# A nanobody interface on a Bacillota cupin

Target, a cupin from Bacillota: MKITKIDLTRELPQETDFIFSEKPVQGARLGKSGNNLYICSPRRYKLYTDASDTVSFLEGSGHFKWARGEKDFTAGDTFLVQECGEYEINGACTFIVLRD

Starting binder, a nanobody (VHH): EVQLVESGGGVVQPGGSLRLSCAASGFVFSSSTLFWYRQAAGIERELIAYITYKGTSGNVDSVKGRFTISRDNSENTMYLQMNSLRAEDTGLYYCAREEILSNNPFGPRRSRTHWGQGTLVTVSS

Computed backbone of the complex, before any changes:
């Protein structure tokens, strides 16, 4: 499992591009646009992937946590998450998961 | 049969440039995420850059401003333009393709990686 900080070259989707669930998911406001996710989390959000996720943080700070590690993030950071299985994003934050 | 064939490697002086190519077949190129990795002697393969089918791309800090990934879907080919090459860029460069195996956007995302055989880049005076 590997989380790599990267420089992203595309414009991110806008919040208005997402369709949000009526109920919180894991205590967070969750929106979907195709395979992409928009997540406004008050504390902790779990994700699972055996593939690649591009995670771009819009607001807040905190850390990734997975079975064997932690990695800090702050607003403006973008990461490629590869072969992770389950990982947590801890901290109050807003982020987009690109899966396209 | 999936095939990824790298080319364009060679010997170059520090400060020089090379353009690597990855010719692909056996899958739908225009809907695939593609990667460049490199492997120096005695070191694990490391991610250099990636590009998705929608054109999202990214690169690691060590090559920022020097390497540019691109793709040409009409030619089923991915490229890595390498400028301002340094001795530490020496290594075997691989292209790779991520095949998405799951169709469920709400469930676990599953994939498999296909690798090329690599092309050697040597940066020396």
């Amino acid at each position: 499992m590997k989380i790599t900080k990267i420089d992203l070259t595309r414009e991110l989707p806008q919040e208005t591009d997402f369709i949000f669930s009526e109920k919180p998911v894991q205590g967070a406001r969750l929106g979907k646009s195709g395979n992409n996710l928009y997540i406004c989390s008050p504390r902790r959000y779990k994700l699972y992937t055996d593939a690649s996720d591009t995670v771009s943080f819009l607001e807040g700070s905190g850390h990734f946590k997975w079975a064997r590690g932690e990695k800090d993030f702050t607003a403006g950071d973008t990461f490629l998450v590869q072969e992770c299985g389950e990982y947590e994003i801890n901290g109050a934050c807003t982020f987009i998961v690109l899966r396209d | 049969e999936v095939q990824l064939v790298e080319s364009g490697g060679g010997v170059v002086q520090p400060g020089g440039s090379l353009r690597l190519s990855c010719a692909a077949s056996g899958f739908v190129f225009s809907s695939s995420t593609l990667f460049w990795y490199r492997q120096a002697a005695g070191i694990e393969r490391e991610l250099i850059a990636y590009i998705t089918y929608k054109g999202t791309s990214g690169n690691v800090d060590s090559v920022k401003g020097r390497f540019t990934i691109s793709r040409d879907n009409s030619e089923n080919t991915m490229y890595l333009q390498m400028n301002s090459l340094r001795a530490e860029d020496t290594g075997l460069y691989y292209c790779a393709r991520e095949e998405i195996l799951s169709n469920n956007p709400f469930g676990p995302r599953r994939s498999r990686t296909h690798w090329g055989q690599g092309t050697l880049v040597t940066v020396s005076s």

In the starting model, the binder's CDR2 ran alongside a target strand, pairing backbone to backbone with D7 and T9, and also reached the target's last residue, D100. CDR3 lay across target Y48 to S52 and touched R99. From the binder's framework, Y37 hydrogen-bonded to target Q82 and K64 formed a salt bridge with target D7.

All structures were computed, and each change in binding reflects how a structure predictor rated that mutant's interface, not a measurement. Each mutant was made from and compared with the working design, the best sequence up to that point. Numbering is sequential along each chain and follows no antibody scheme.

## Contacts across the CDRs

The modeled complex suggested that S57D/E98I greatly loosened binding relative to the starting design. Binder S57 in CDR2 had hydrogen-bonded to target T9, while E98 in CDR3 had rested on target A51 and bonded to both the backbone and side chain of S52. Isoleucine cannot make those side-chain bonds, but the mutant could not be placed reliably, and neither substitution can be blamed alone.

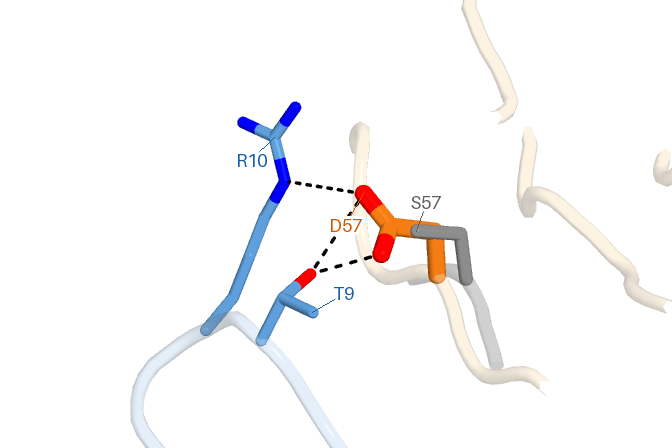
S57D near target T9 and R10, with the old side chain in gray, the new one in orange and target residues in blue. Only one of the repeated predictions is pictured each time, with dashes for its possible hydrogen bonds; the text counts only contacts that most of the models share.

With K54W, predicted binding got much worse. The CDR2 lysine had lain against target D100, and the tryptophan mutant gave no dependable pose. A bulky, rigid indole may have been hard to fit beside the end of the target chain.

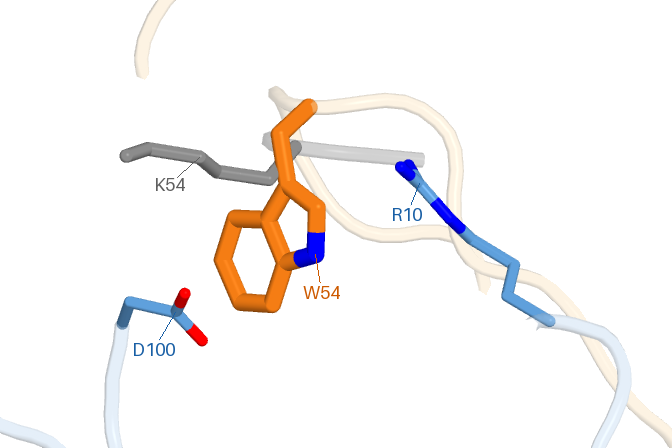
K54W beside target R10 and D100.

Given T113H, modeled binding rose. Threonine at this CDR3 position had only grazed target E83, whereas histidine lay against it and made a hydrogen bond. The longer polar side chain probably brought a donor within reach of the carboxylate. T113H entered the working design.

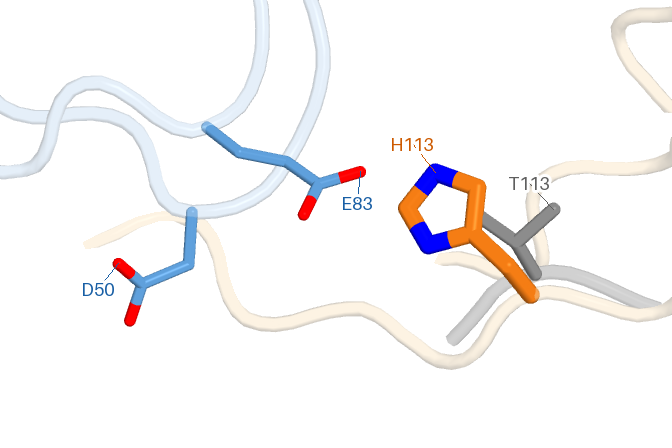
T113H with target D50 and E83.

On this prediction, P108M/R109S made binding far weaker. In CDR3, P108 had sat on target Y48, and R109 had contacted target T49 and R99, paired with the D50 backbone and formed a salt bridge with D53. The mutant's placement was too uncertain to read. Losing the proline's rigidity, the arginine's reach and charge, or both could have unsettled the loop.

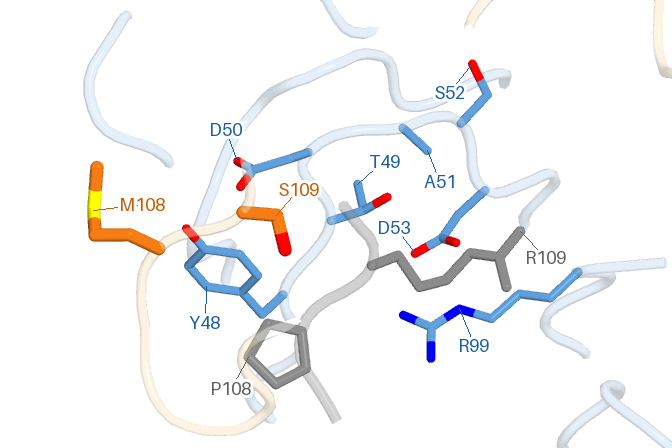
P108M/R109S laid onto the earlier design's pose, with target Y48 to D53 and R99.

F35Y/F106I was tried, and binding dropped sharply in the model. Binder F35 in CDR1 had lightly touched target S52, L80 and Q82, and tyrosine made a hydrogen bond to S52. In CDR3, position 106 exchanged contacts with target K32 and L37 for one with L30. Binder E98 also stopped packing against target S52, so the cost could have arisen at either site.

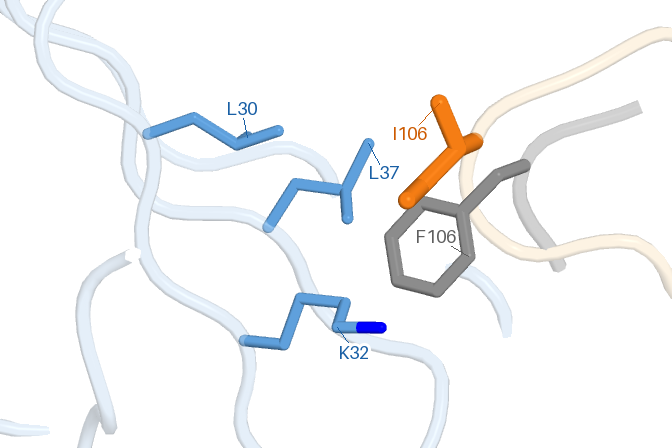
F106I among target L30, K32 and L37.

## CDR2 between the target's strands and C terminus

The modeled complex indicated that K54G tightened binding over the working design. Glycine gave up the lysine's packing against target D100 and only skimmed that residue and R10. Nearby, binder T56 shifted its packing from target R10 to target T54, and binder T52 ceased to pack against D100. Removing the side chain may have let CDR2 settle more comfortably. K54G was carried forward with T113H.

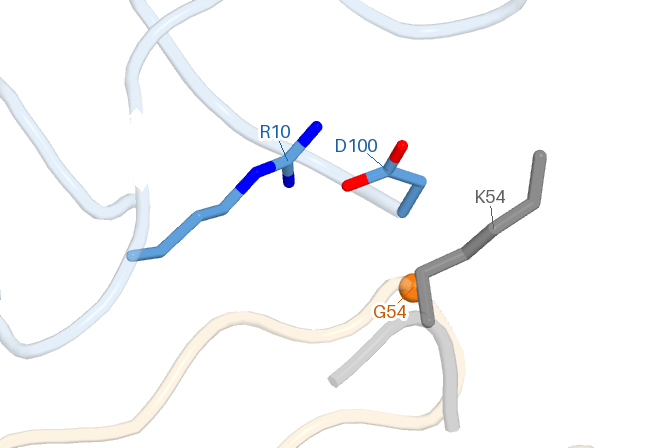
K54G next to target R10 and D100.

When it came to T52K, computed binding got much worse. The binder's threonine had hydrogen-bonded to the backbone of target D100. Lysine instead leaned on D100 and bonded to target S52, while binder T56 returned to target R10. The short side chain's backbone bond seemed to be worth more than the new contacts.

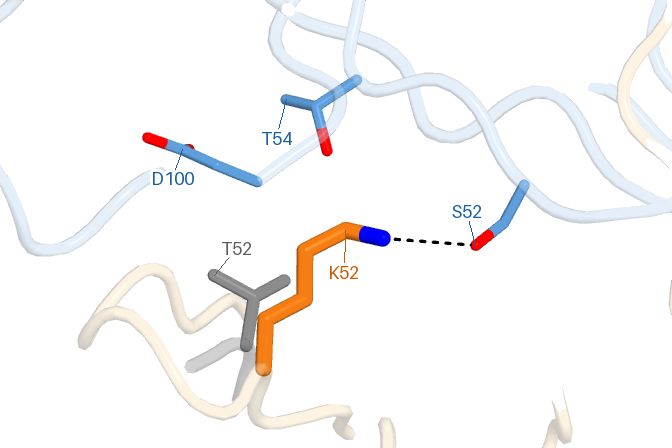
T52K with target S52, T54 and D100.

Predicted binding fell steeply with Y50A. The CDR2 tyrosine had covered target I6 and L80 and hydrogen-bonded to target T54, matching a hydrophobic patch with a polar edge. Alanine scarcely reached L80, which probably left the patch poorly filled. Binder T56 also moved from target T54 back to R10.

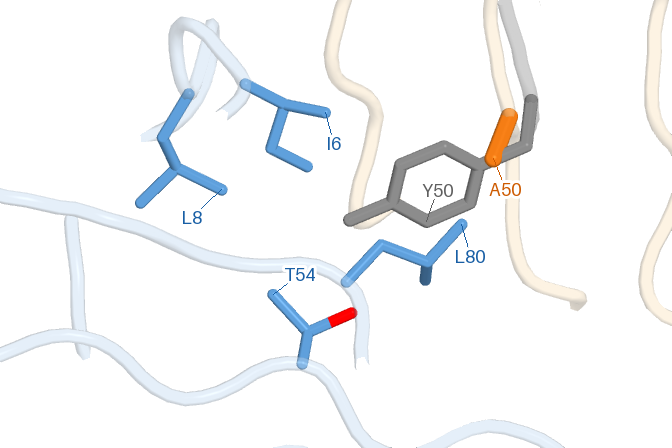
Y50A facing target I6, L8, T54 and L80.

## CDR3 and the aromatic residues facing target L80

According to the prediction, S111R made binding weaker. The CDR3 serine had hydrogen-bonded to the backbone of target D50 and nestled against A51, whereas arginine lay against target E83. Although new contacts appeared elsewhere, binder E98 lost its hold on target A51 and the S52 backbone, and binder R109 lost its backbone pairing with D50. The small serine appeared to help keep these neighbors in register.

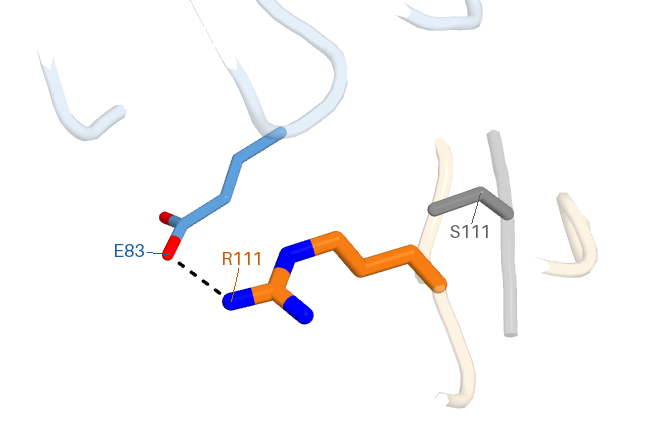
S111R near target E83, with the old binder laid onto the new pose.

R109W/R110V was tested, and binding dropped heavily, per the model. Tryptophan kept the backbone bonds from binder position 109 to target D50 and A51, lay against T49, A51 and R99, and removed a positive charge close to R99. Valine, however, lost the salt bridge from binder R110 to target D50. Taking two arginines away from an acidic stretch was a plausible cause, though their effects were not separated.

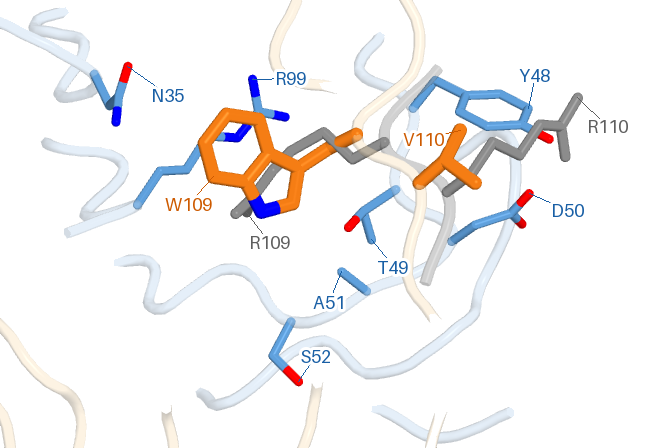
R109W/R110V with target N35, Y48 to S52 and R99.

The modeled complex suggested that Y50N left binding much looser than in the working design. Asparagine still contacted target L80, but the packing against I6 and the hydrogen bond to target T54 were gone. Together with the alanine mutant, this implied that the site needed something of tyrosine's size and reach, which a short polar group could not supply.

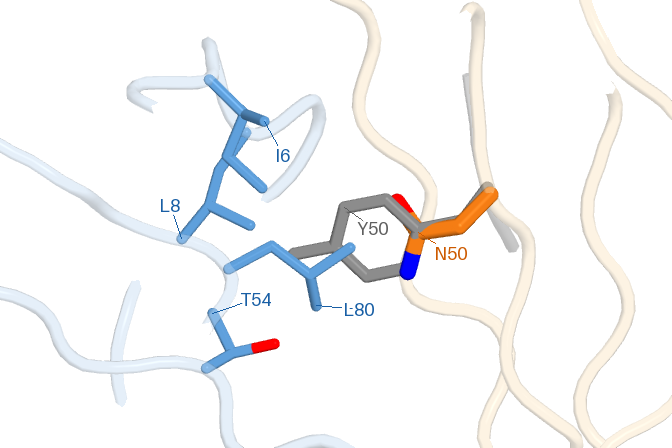
Y50N facing target I6, L8, T54 and L80.

For F35Y alone, predicted binding got worse. The added hydroxyl again bonded to target S52, which phenylalanine had only brushed, but binder H113 lost its hydrogen bond to target E83. One new polar contact may thus have come at the expense of another. Tyrosine could have contributed to the earlier F35Y/F106I result, although that mutant lacked K54G.

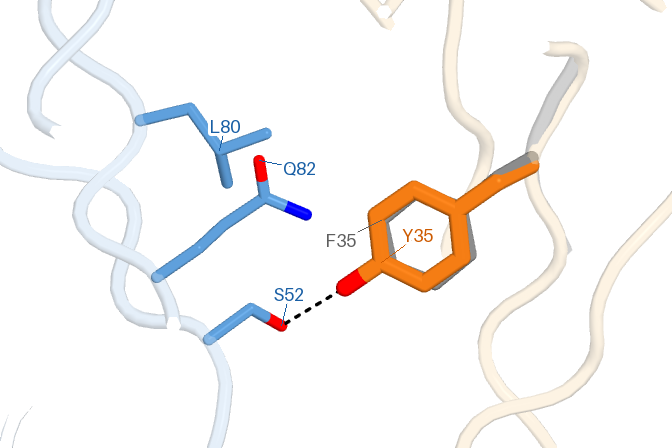
F35Y near target S52, L80 and Q82.

Given N104P, computed binding dropped. Neither residue at this CDR3 position made a lasting contact with the target, so the contacts did not explain the result. Proline may have restricted the shapes available to the loop.

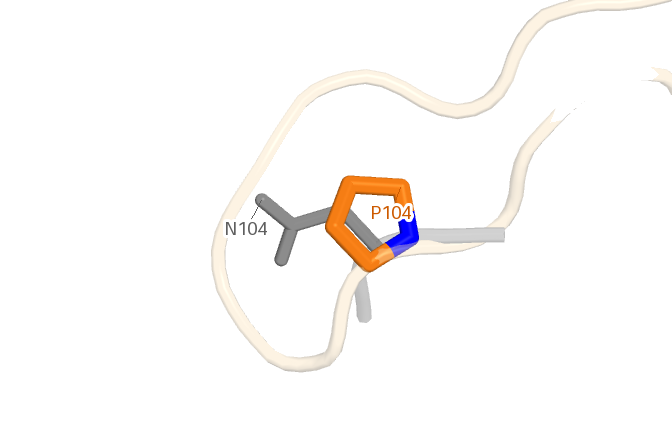
N104P, with no target residue close enough to be drawn.

On this prediction, H113K left binding about the same. The histidine's hydrogen bond and packing against target E83 gave way to a salt bridge with the same residue. Either kind of partner seemed to suit that carboxylate, and the working design kept H113.

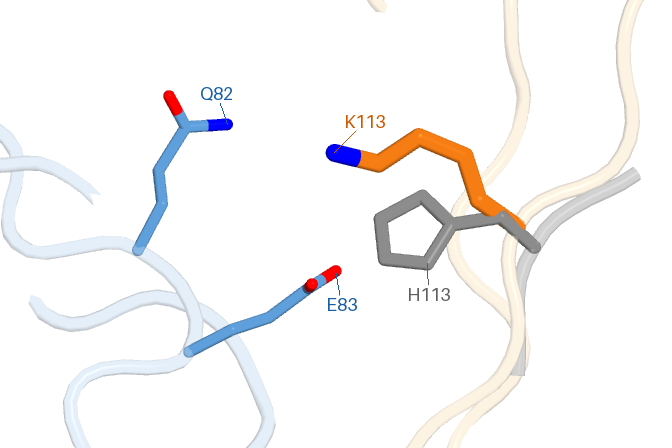
H113K beside target Q82 and E83.

## The CDR2 strand and turn

S57T was tried, and binding held about steady in the model. Threonine reproduced the serine's hydrogen bonds with target T9, including the backbone pairing. Its extra methyl group apparently added little, and the substitution was not kept.

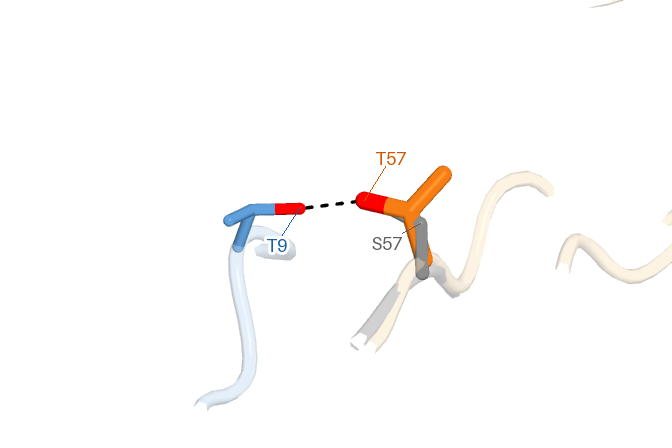
S57T alongside target T9.

The modeled complex pointed to looser binding for G58A than for the working design. The binder's glycine had made only glancing contact with target I6 through T9. Alanine pressed against I6 and L8, while binder T56 came off target T54. Even a methyl group may have been enough to wedge the paired strands out of their preferred fit.

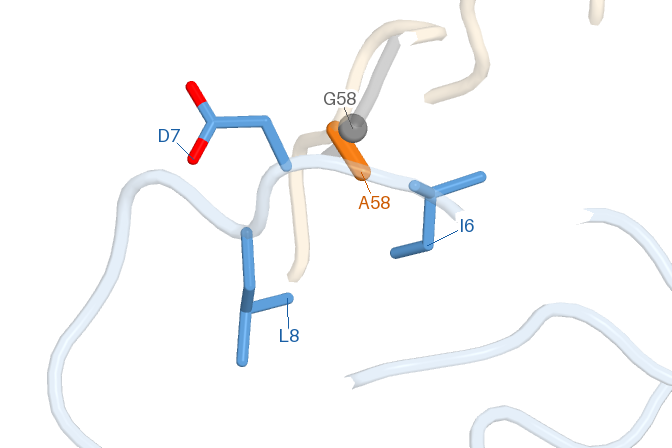
G58A against target I6, D7 and L8.

As for G54Y, expected binding got much worse. Where glycine had hardly touched the target, tyrosine lay against R99 and D100, and binder T52 lost its hydrogen bond to the D100 backbone. The ring probably gained its contacts by displacing the rest of the turn.

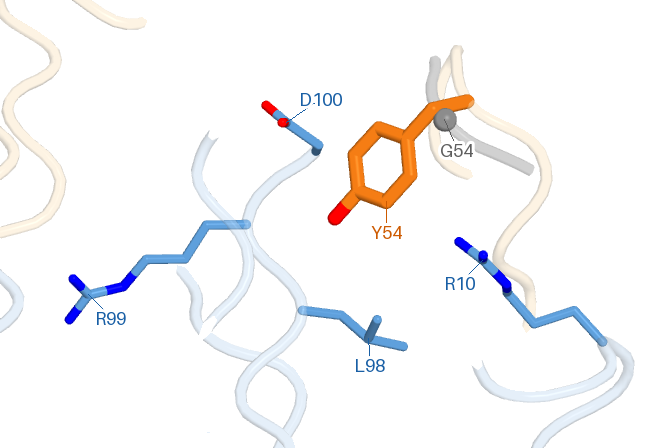
G54Y with target R10, L98, R99 and D100.

With G54H, modeled binding fell sharply. Histidine rested on target D100, but binder T56 swung from target T54 to R10 and framework L47 lost contact with target T4. Tryptophan, tyrosine and histidine had all fared badly here, and glycine had outranked lysine. This suggested a turn with little spare room, or one that benefited from glycine's backbone freedom.

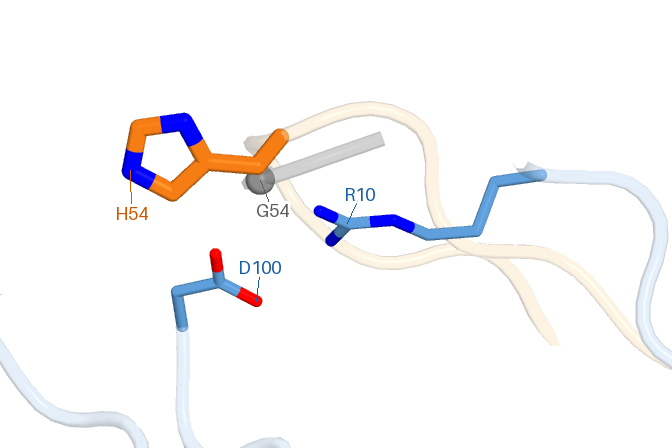
G54H next to target R10 and D100.

By this prediction, S57Q/F106L made binding stronger. Glutamine kept the backbone pairing with target T9 but lost the serine's other bonds to it, and leucine in CDR3 only grazed target K32, where phenylalanine had packed. Binder N59 gained a hydrogen bond to target D7, while binder L47 left target T4. The new bond may have helped, but the contacts offered no clear explanation and neither substitution was tested alone. Both were carried forward.

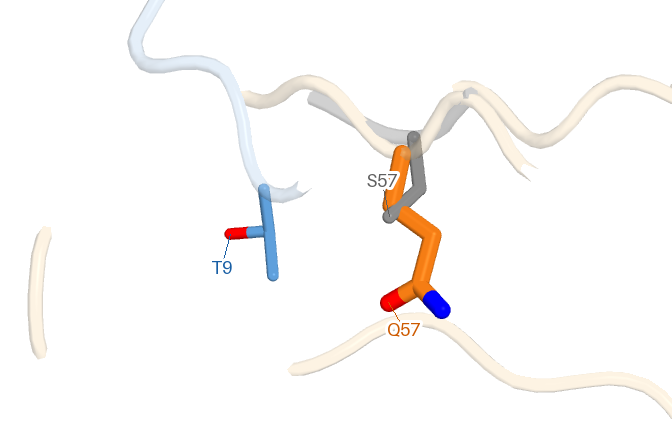
S57Q alongside target T9.

## The whole interface

The best design overall was K54G/S57Q/F106L/T113H. Its interface was modeled with confidence, and its predicted binding ranked far above that of the starting nanobody.

Final sequence: EVQLVESGGGVVQPGGSLRLSCAASGFVFSSSTLFWYRQAAGIERELIAYITYGGTQGNVDSVKGRFTISRDNSENTMYLQMNSLRAEDTGLYYCAREEILSNNPLGPRRSRHHWGQGTLVTVSS

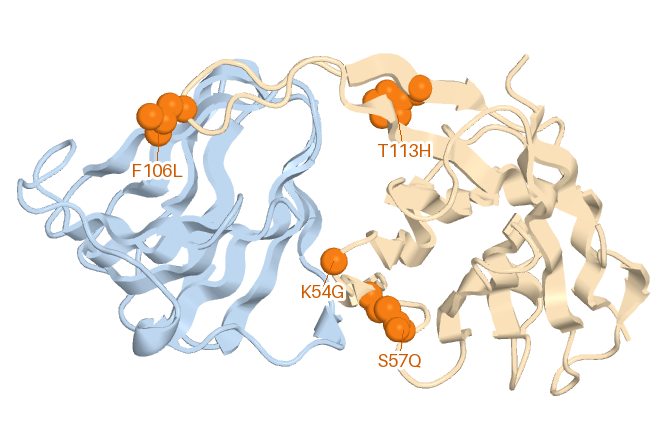
The whole final complex, with the target in pale blue, the binder in pale orange and the side chains that differ from the start as orange spheres.

In CDR2, the predictions favored backbone pairing from binder positions 57 and 59 to target T9 and D7, with glycine at 58 between them. Position 57 accepted serine or threonine, and glutamine in the company of L106. Tyrosine was preferred at binder position 50, where it spanned target I6, L80 and T54, as were threonine at 52 and glycine at 54, both bonded to the backbone of target D100 in the final model. Framework Y37 and K64 also retained their contacts with target Q82 and D7, but were never varied.

In CDR3, the predictions favored a small hydrogen-bonding serine at 111 against target D50 and A51, and histidine or lysine at 113 to meet target E83. The best design also kept binder E98, P108, R109 and R110 near the target's Y48 to D53 stretch, although the evidence for each came only from double mutants.

The changes to avoid in the binder, on these predictions, were rings at 54, short side chains at 50, long basic ones at 52 or 111, alanine at 58, proline at 104 and tyrosine in place of F35. Several of these added a contact of their own while one elsewhere was lost, so the models appeared to reward the fit of whole loops more than any single extra contact.